Interviewer: How does a small protein grip a site that mixes greasy helical surfaces, polar side chains and a strand with backbone hydrogen bonds to offer? That is the problem posed by FlgD, a flagellar basal-body rod modification protein from Carboxydocella.

The target sequence, possibly a single domain, is: MTISKVQQTTNQGGVAPKANNKDLGKDAFLQLLTTQLRYQDPLRPMEDKDFIAQLAQFSSLEQMQNLNLNVNLLRGTELLGKTVKAKLTDEKGQERVISGLVTAAQKVDGQVKLTVNDQVVSIEQILEVSL

The starting 70-residue minibinder is: SFFSDDEEIIVPPGDDAGREVVRESVRKSAEEYIEDLEVIVEVLDESGNDELKEEFESRLEALEAFLESL

Co-folded model of the target and the binder:
Amino acid sequence: MTISKVQQTTNQGGVAPKANNKDLGKDAFLQLLTTQLRYQDPLRPMEDKDFIAQLAQFSSLEQMQNLNLNVNLLRGTELLGKTVKAKLTDEKGQERVISGLVTAAQKVDGQVKLTVNDQVVSIEQILEVSL
Amino acid sequence: SFFSDDEEIIVPPGDDAGREVVRESVRKSAEEYIEDLEVIVEVLDESGNDELKEEFESRLEALEAFLESL
Repeated sequence: MTISKVQQTTNQGGVAPKANNKDLGKDAFLQLLTTQLRYQDPLRPMEDKDFIAQLAQFSSLEQMQNLNLNVNLLRGTELLGKTVKAKLTDEKGQERVISGLVTAAQKVDGQVKLTVNDQVVSIEQILEVSL
Repeated sequence: SFFSDDEEIIVPPGDDAGREVVRESVRKSAEEYIEDLEVIVEVLDESGNDELKEEFESRLEALEAFLESL
């Protein structure tokens, strides 16, 4: 029983990798793929075709999310100074539409938010852009 | 990635320099994604994942066109 509760605690995910896992996971995946490609093994196919496909889709999803976040921020900056309509859901679950000038675009907690008439909305809540 | 992991970025109206920084961030992200997709396509080719390779090639082409439009 030399491998004790410390290993299990590490396995249970109290370890730092979760805090940085998004960026570190992508970099580790690409490093693994690059290693397999550089490496004089043209005669040896990738041994686990389905596993490689899953890693490729996972890496691409994370990269797409990163790019999408930055594209949304750029779209938000292009709305600055324009009048927009946005849909809000209040705390009672009622939906309403506001219209007003976009006065800020910000990236917060992996989301893009805009300030419209002193209210913070998600860029996905924008319905129309005018003028 | 020293800049954008958990930081909040606020761009006020009339800040042309701030908008250009954001545009360059999009360009950089797209270029990095393109580089990653090129590796992924090659790995999928070597592993015999031909159908998935074609999907990623189409994505790569769309992303390159997006980068040119940027």

Designer: The binder pairs a short strand with the target's strand and lays two helices against the target's helices. All structures and binding effects here, however believable, are computed rather than measured. Each variant makes its swaps in the best design so far.

Interviewer: Take R23D with S29T, in the first helix. Arg23 grazes target Leu74, while Ser29 rests against target Leu67 and hydrogen-bonds to Asn70.

Designer: The pair is predicted to impair binding severely and is dropped. No reliable pose emerges. Charge reversal or a branched threonine in a snug spot could be responsible.

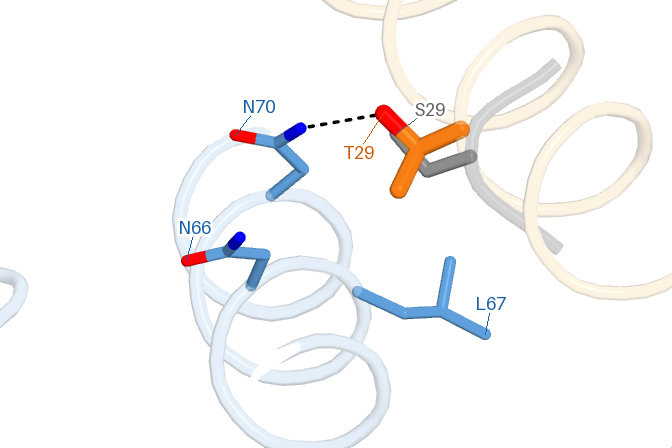
S29T is shown with the old side chain gray, the new one orange, and target Asn66, Leu67 and Asn70 blue. Here and below, any dashes link polar atoms that lie close in one sampled model; some don't hold up in repeat predictions, and the text doesn't count them.

Interviewer: What about E8D with E35D? Loop residue Glu8 brushes target Lys107 and Val108; helical Glu35 has no lasting contact.

Designer: This variant is superior by the score, and both swaps stay. Asp8 lies against target Val108 and hydrogen-bonds to the Asp109 backbone, perhaps outweighing the nearby like charge. Asp35 remains unengaged, but its contribution cannot be separated.

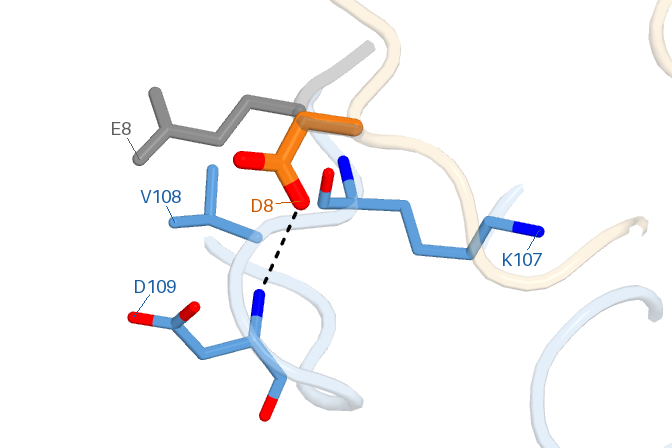
E8D appears beside target Lys107, Val108 and Asp109, with the old binder overlaid on the new pose.

Interviewer: And F2Y with A30I? Loop residue Phe2 has no steady partner, and Ala30, in the first helix, just reaches target Leu67.

Designer: That is computed to be highly unfavorable, with no dependable pose. Isoleucine may crowd the helix contact, though the tyrosine could also matter.

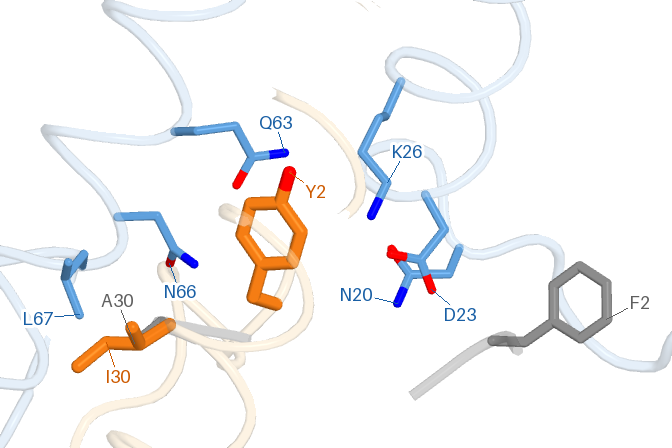
F2Y and A30I are overlaid on the earlier pose, near target Lys26, Gln63, Asn66 and Leu67.

Interviewer: L37I changes a first-helix residue that skims target Ser60. What happens?

Designer: The score is essentially level, so leucine stays. Ile37 makes no persistent contact, suggesting a peripheral position.

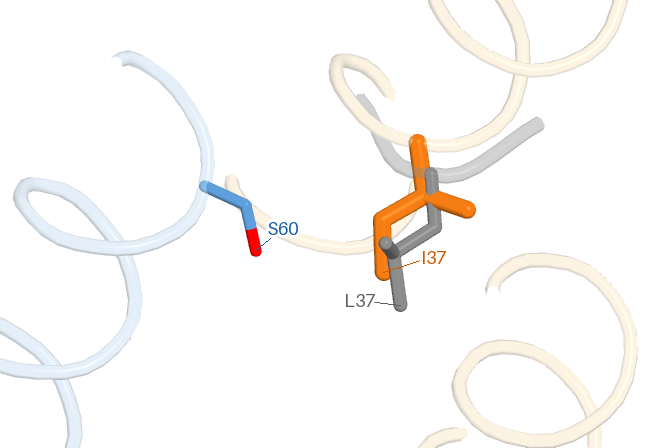
L37I is shown beside target Ser60.

Interviewer: How about V26W with S29Y? In the same helix, Val26 nestles against target Asn70, Val71 and Leu74, and Ser29 meets Leu67 and Asn70.

Designer: The variant underperforms badly in silico and cannot be placed confidently. These large rings probably lack room between the helices, although neither is tested alone.

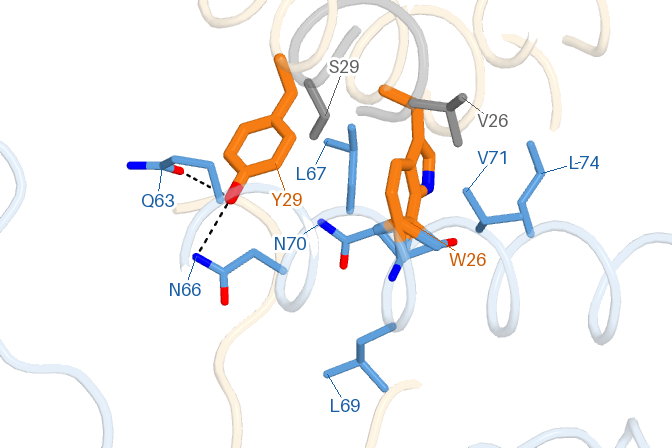
S29Y and V26W are shown with target Leu67, Asn70, Val71 and Leu74.

Interviewer: L52A shortens a second-helix side chain lying against target Ala53 and Gln57. Does that matter?

Designer: It is computed to be roughly neutral and is not kept. Ala52 hardly reaches target Ala53, but binder Leu44 shifts onto target Ile52 and Ala53, possibly compensating.

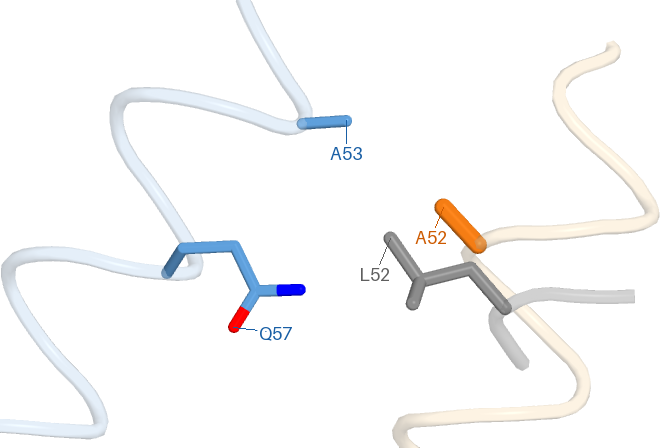
L52A is shown with target Ala53 and Gln57.

Interviewer: And D36L? Asp36, in the first helix, hydrogen-bonds to target Gln63.

Designer: This swap is predicted to improve binding and is carried forward. Leu36 sits against target Phe29, Ser59 and Gln63. A hydrocarbon side chain likely suits this partly aromatic patch better than a carboxylate, which is costly to shield from water.

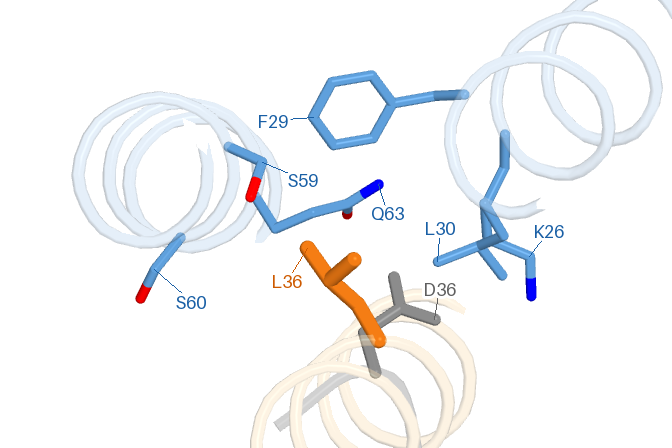
D36L is shown among target Lys26, Phe29, Ser59 and Gln63.

Interviewer: What of E7L with L36I? Loop residue Glu7 grazes target Lys107, and Leu36 holds the patch just described.

Designer: The pair is inferior by the score and is set aside. Leu7 meets target Lys5, while Ile36 touches target Lys26 and Gln63 but loses Phe29 and Ser59. Leucine's shape may fit better at 36, though E7L clouds the comparison.

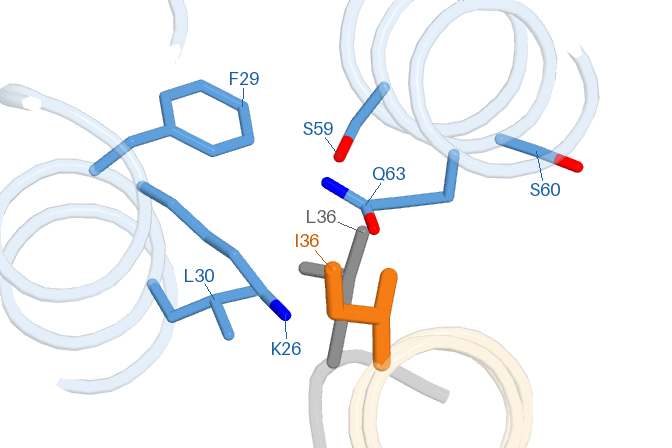
L36I is shown among target Lys26, Phe29, Ser59 and Gln63.

Interviewer: Consider F2N, D6N, S25I and R59E. In the loop, Phe2 is unengaged and Asp6 forms a salt bridge with target Lys107. On the helices, Ser25 brushes target Asn70, and Arg59 hydrogen-bonds to target Gln57 and Ser60.

Designer: Predicted binding hardly changes, so none is adopted here. Asn2 stays unengaged, Asn6 loses the bridge, and Glu59 only skims target Ser60 and Met64. Ile25 settles against target Asn70, which may offset the losses.

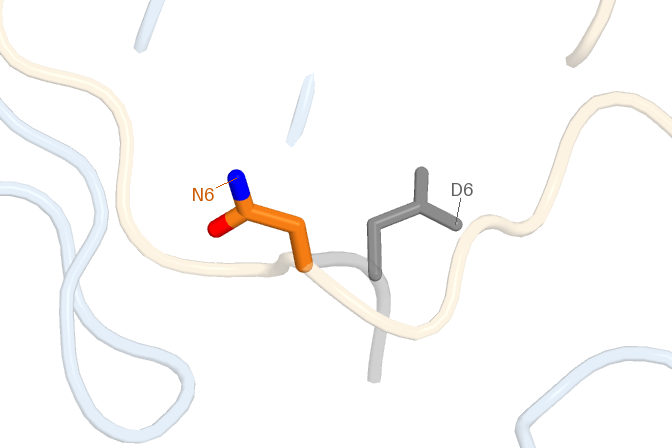
D6N is shown with the old binder overlaid on the new pose and no target residue near enough to draw.

Interviewer: Suppose D6N comes with P12R, D50H and L70V. Asp6 has its salt bridge, loop residue Pro12 grazes target Leu80 and Thr103, helical Asp50 has no steady partner, and terminal Leu70 brushes target Leu74.

Designer: This variant outperforms in silico and becomes the best design so far. Asn6 and Arg12 touch the target only lightly, and His50 and Val70 make no lasting contact. Elsewhere, binder Ile10 gains target Ala104 and binder Ala30 closes on target Leu67, but the contacts single out no swap as the cause.

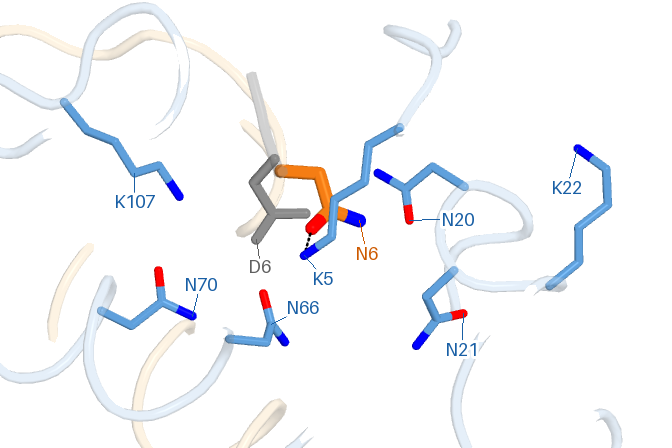
D6N is shown with target Asn66, Asn70 and Lys107 among its neighbors.

Interviewer: What about F2L, E7A, E32H and F56Y? Phe2 and Glu7 in the loop, and Glu32 in the first helix, make glancing contacts. Phe56, in the second helix, covers target Ala56, Gln57 and Ser60.

Designer: They are about even by the score and are not kept. Leu2 disengages, while Ala7 and His32 stay marginal. Tyr56 keeps target Ala56 and hydrogen-bonds to the Gln57 backbone, perhaps balancing the hydrogen bonds that binder Arg59 loses.

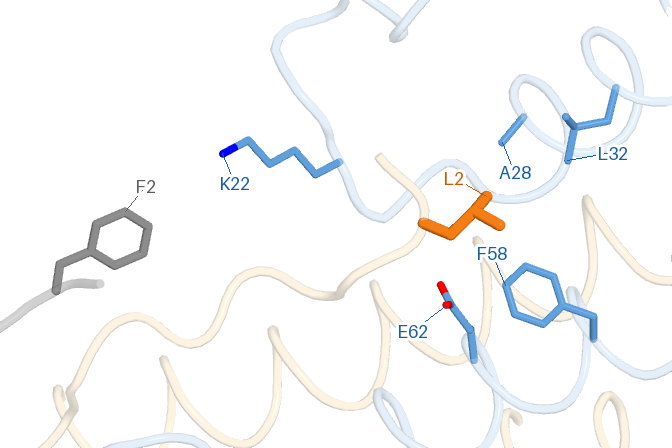
F2L appears near target Ala28, Leu32 and Phe58, with the old binder overlaid on the new pose.

Interviewer: And V22W with F66I? Val22, in the first helix, fits against target Leu73, Leu74 and Thr77; Phe66, in the second, covers target Leu67 and Val71.

Designer: Together they are computed to be strongly unfavorable. Trp22 leaves target Leu74 and reaches Ala105 and Gln106, while Ile66 scarcely meets target Leu67. Binder Asp8 and Ile9 lose their hydrogen bonds to the target backbone. Tryptophan may pry the strands apart, and the lost aromatic packing may add to the cost.

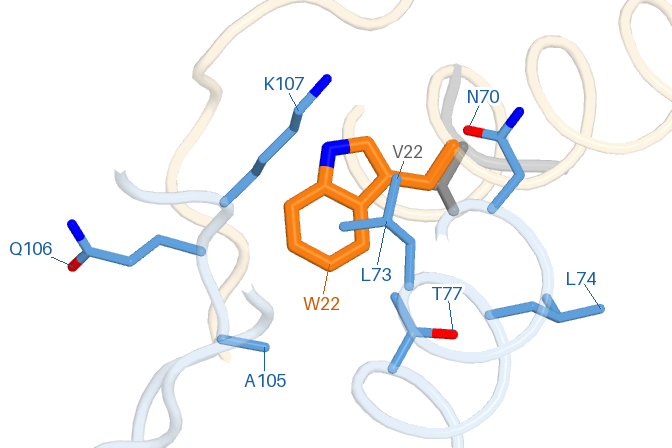
V22W is shown with target Leu73, Leu74, Thr77, Ala105 and Gln106.

Interviewer: D5P alters a loop residue that brushes target Asn66 and Lys107. What follows?

Designer: The effect is negligible in silico, and Asp5 stays. Pro5 only grazes target Lys107, so this position probably contributes little.

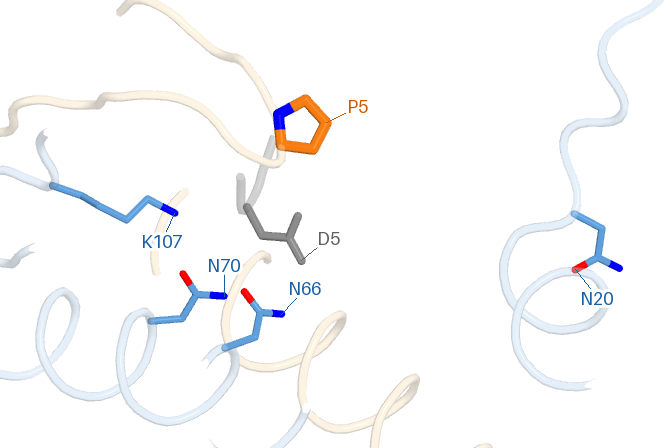
D5P is shown near target Asn20, Asn66, Asn70 and Lys107.

Interviewer: How about D16T with E24D, at first-helix positions without steady target contact?

Designer: Binding is predicted to stay about the same, and neither is kept. The replacements are equally unengaged, which likely explains it.

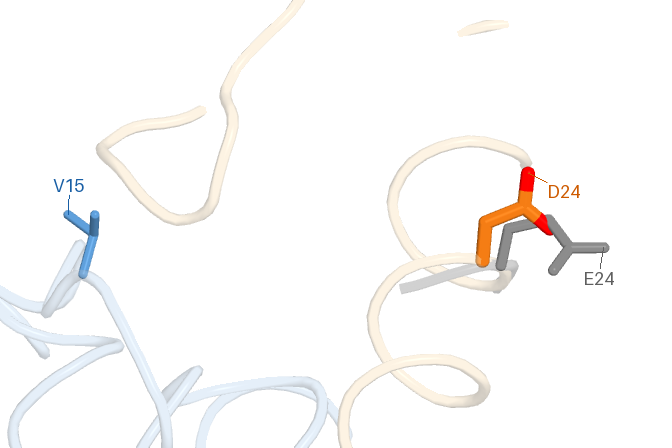
E24D is shown with target Val15.

Interviewer: And V22M with A30F? Val22 sits against target Leu73, Leu74 and Thr77, and Ala30 against target Leu67.

Designer: This variant is far inferior by the score. Met22 keeps the same partners and Phe30 adds target Val71, but binder Val26 loses target Val71 and binder Phe66 loses target Leu67. The added bulk seems to displace neighbors, though neither swap is isolated.

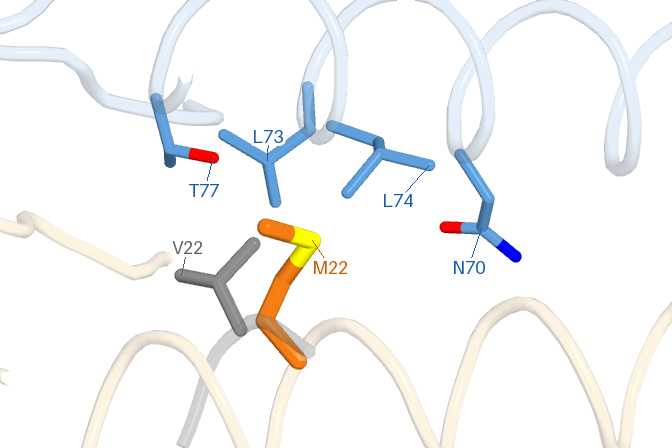
V22M is shown with target Asn70, Leu73, Leu74 and Thr77.

Interviewer: What about I9V with I10T, in the strand? Ile9 pairs backbones with target Lys107, and Ile10 lies against target Ala104 and Gln106.

Designer: The pair is computed to be about neutral, so the isoleucines stay. Val9 preserves the pairing and adds target Leu73; Thr10 gives up target Ala104 but hydrogen-bonds to Gln106. The backbone may matter more here than the exact side chains.

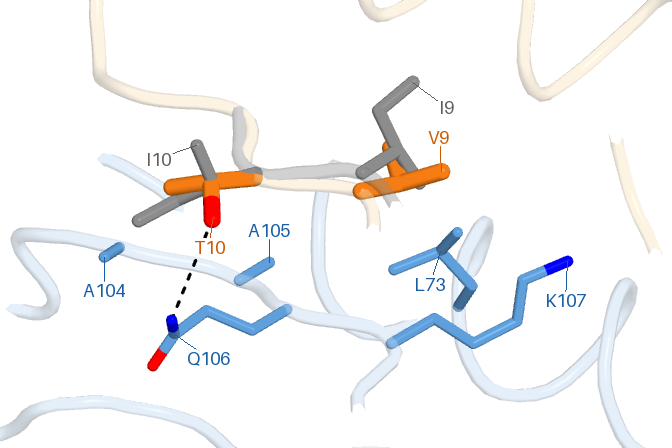
I9V and I10T are shown with target Leu73, Ala104, Gln106 and Lys107.

Interviewer: Which design comes out best overall?

Designer: The one carrying D6N, E8D, P12R, E35D, D36L, D50H and L70V. It is far superior to the start by the score, and its interface is confidently predicted.

Its sequence is: SFFSDNEDIIVRPGDDAGREVVRESVRKSAEEYIDLLEVIVEVLDESGNHELKEEFESRLEALEAFLESV

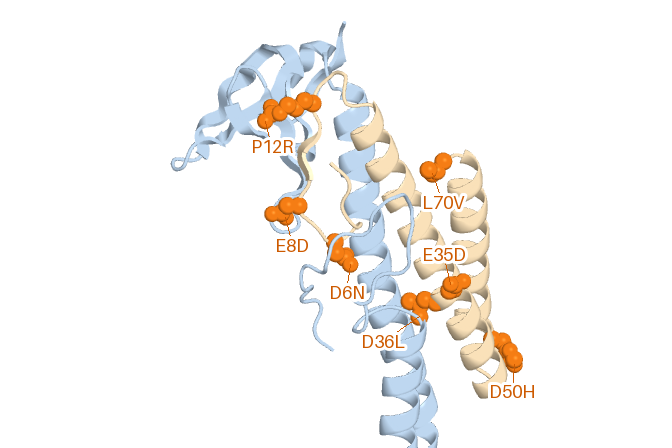
The final complex has the target pale blue, the binder pale orange, and side chains that differ from the start as orange spheres.

Interviewer: So what does this target want from a binder?

Designer: The predictions favor a strand whose residues 9 and 11 pair with target Lys107 and Ala105, with binder Asp8 hydrogen-bonding alongside. On the binder's first helix, they favor compact Val22, Val26, Ser29 and Ala30, then Tyr33 hydrogen-bonding to target Ser60. Nonpolar Leu36, Val39, Ile40 and Val43 gather around target Phe29, and leucine at 36 is the only gain traced to a single swap.

The binder's second helix supplies aromatic packing through Phe56 and Phe66, while Leu52 and Arg59 appear more negotiable. The predictions argue against adding bulk at binder positions 22, 26, 29 and 30 or disturbing the strand pairing, although those warnings all rest on combined swaps.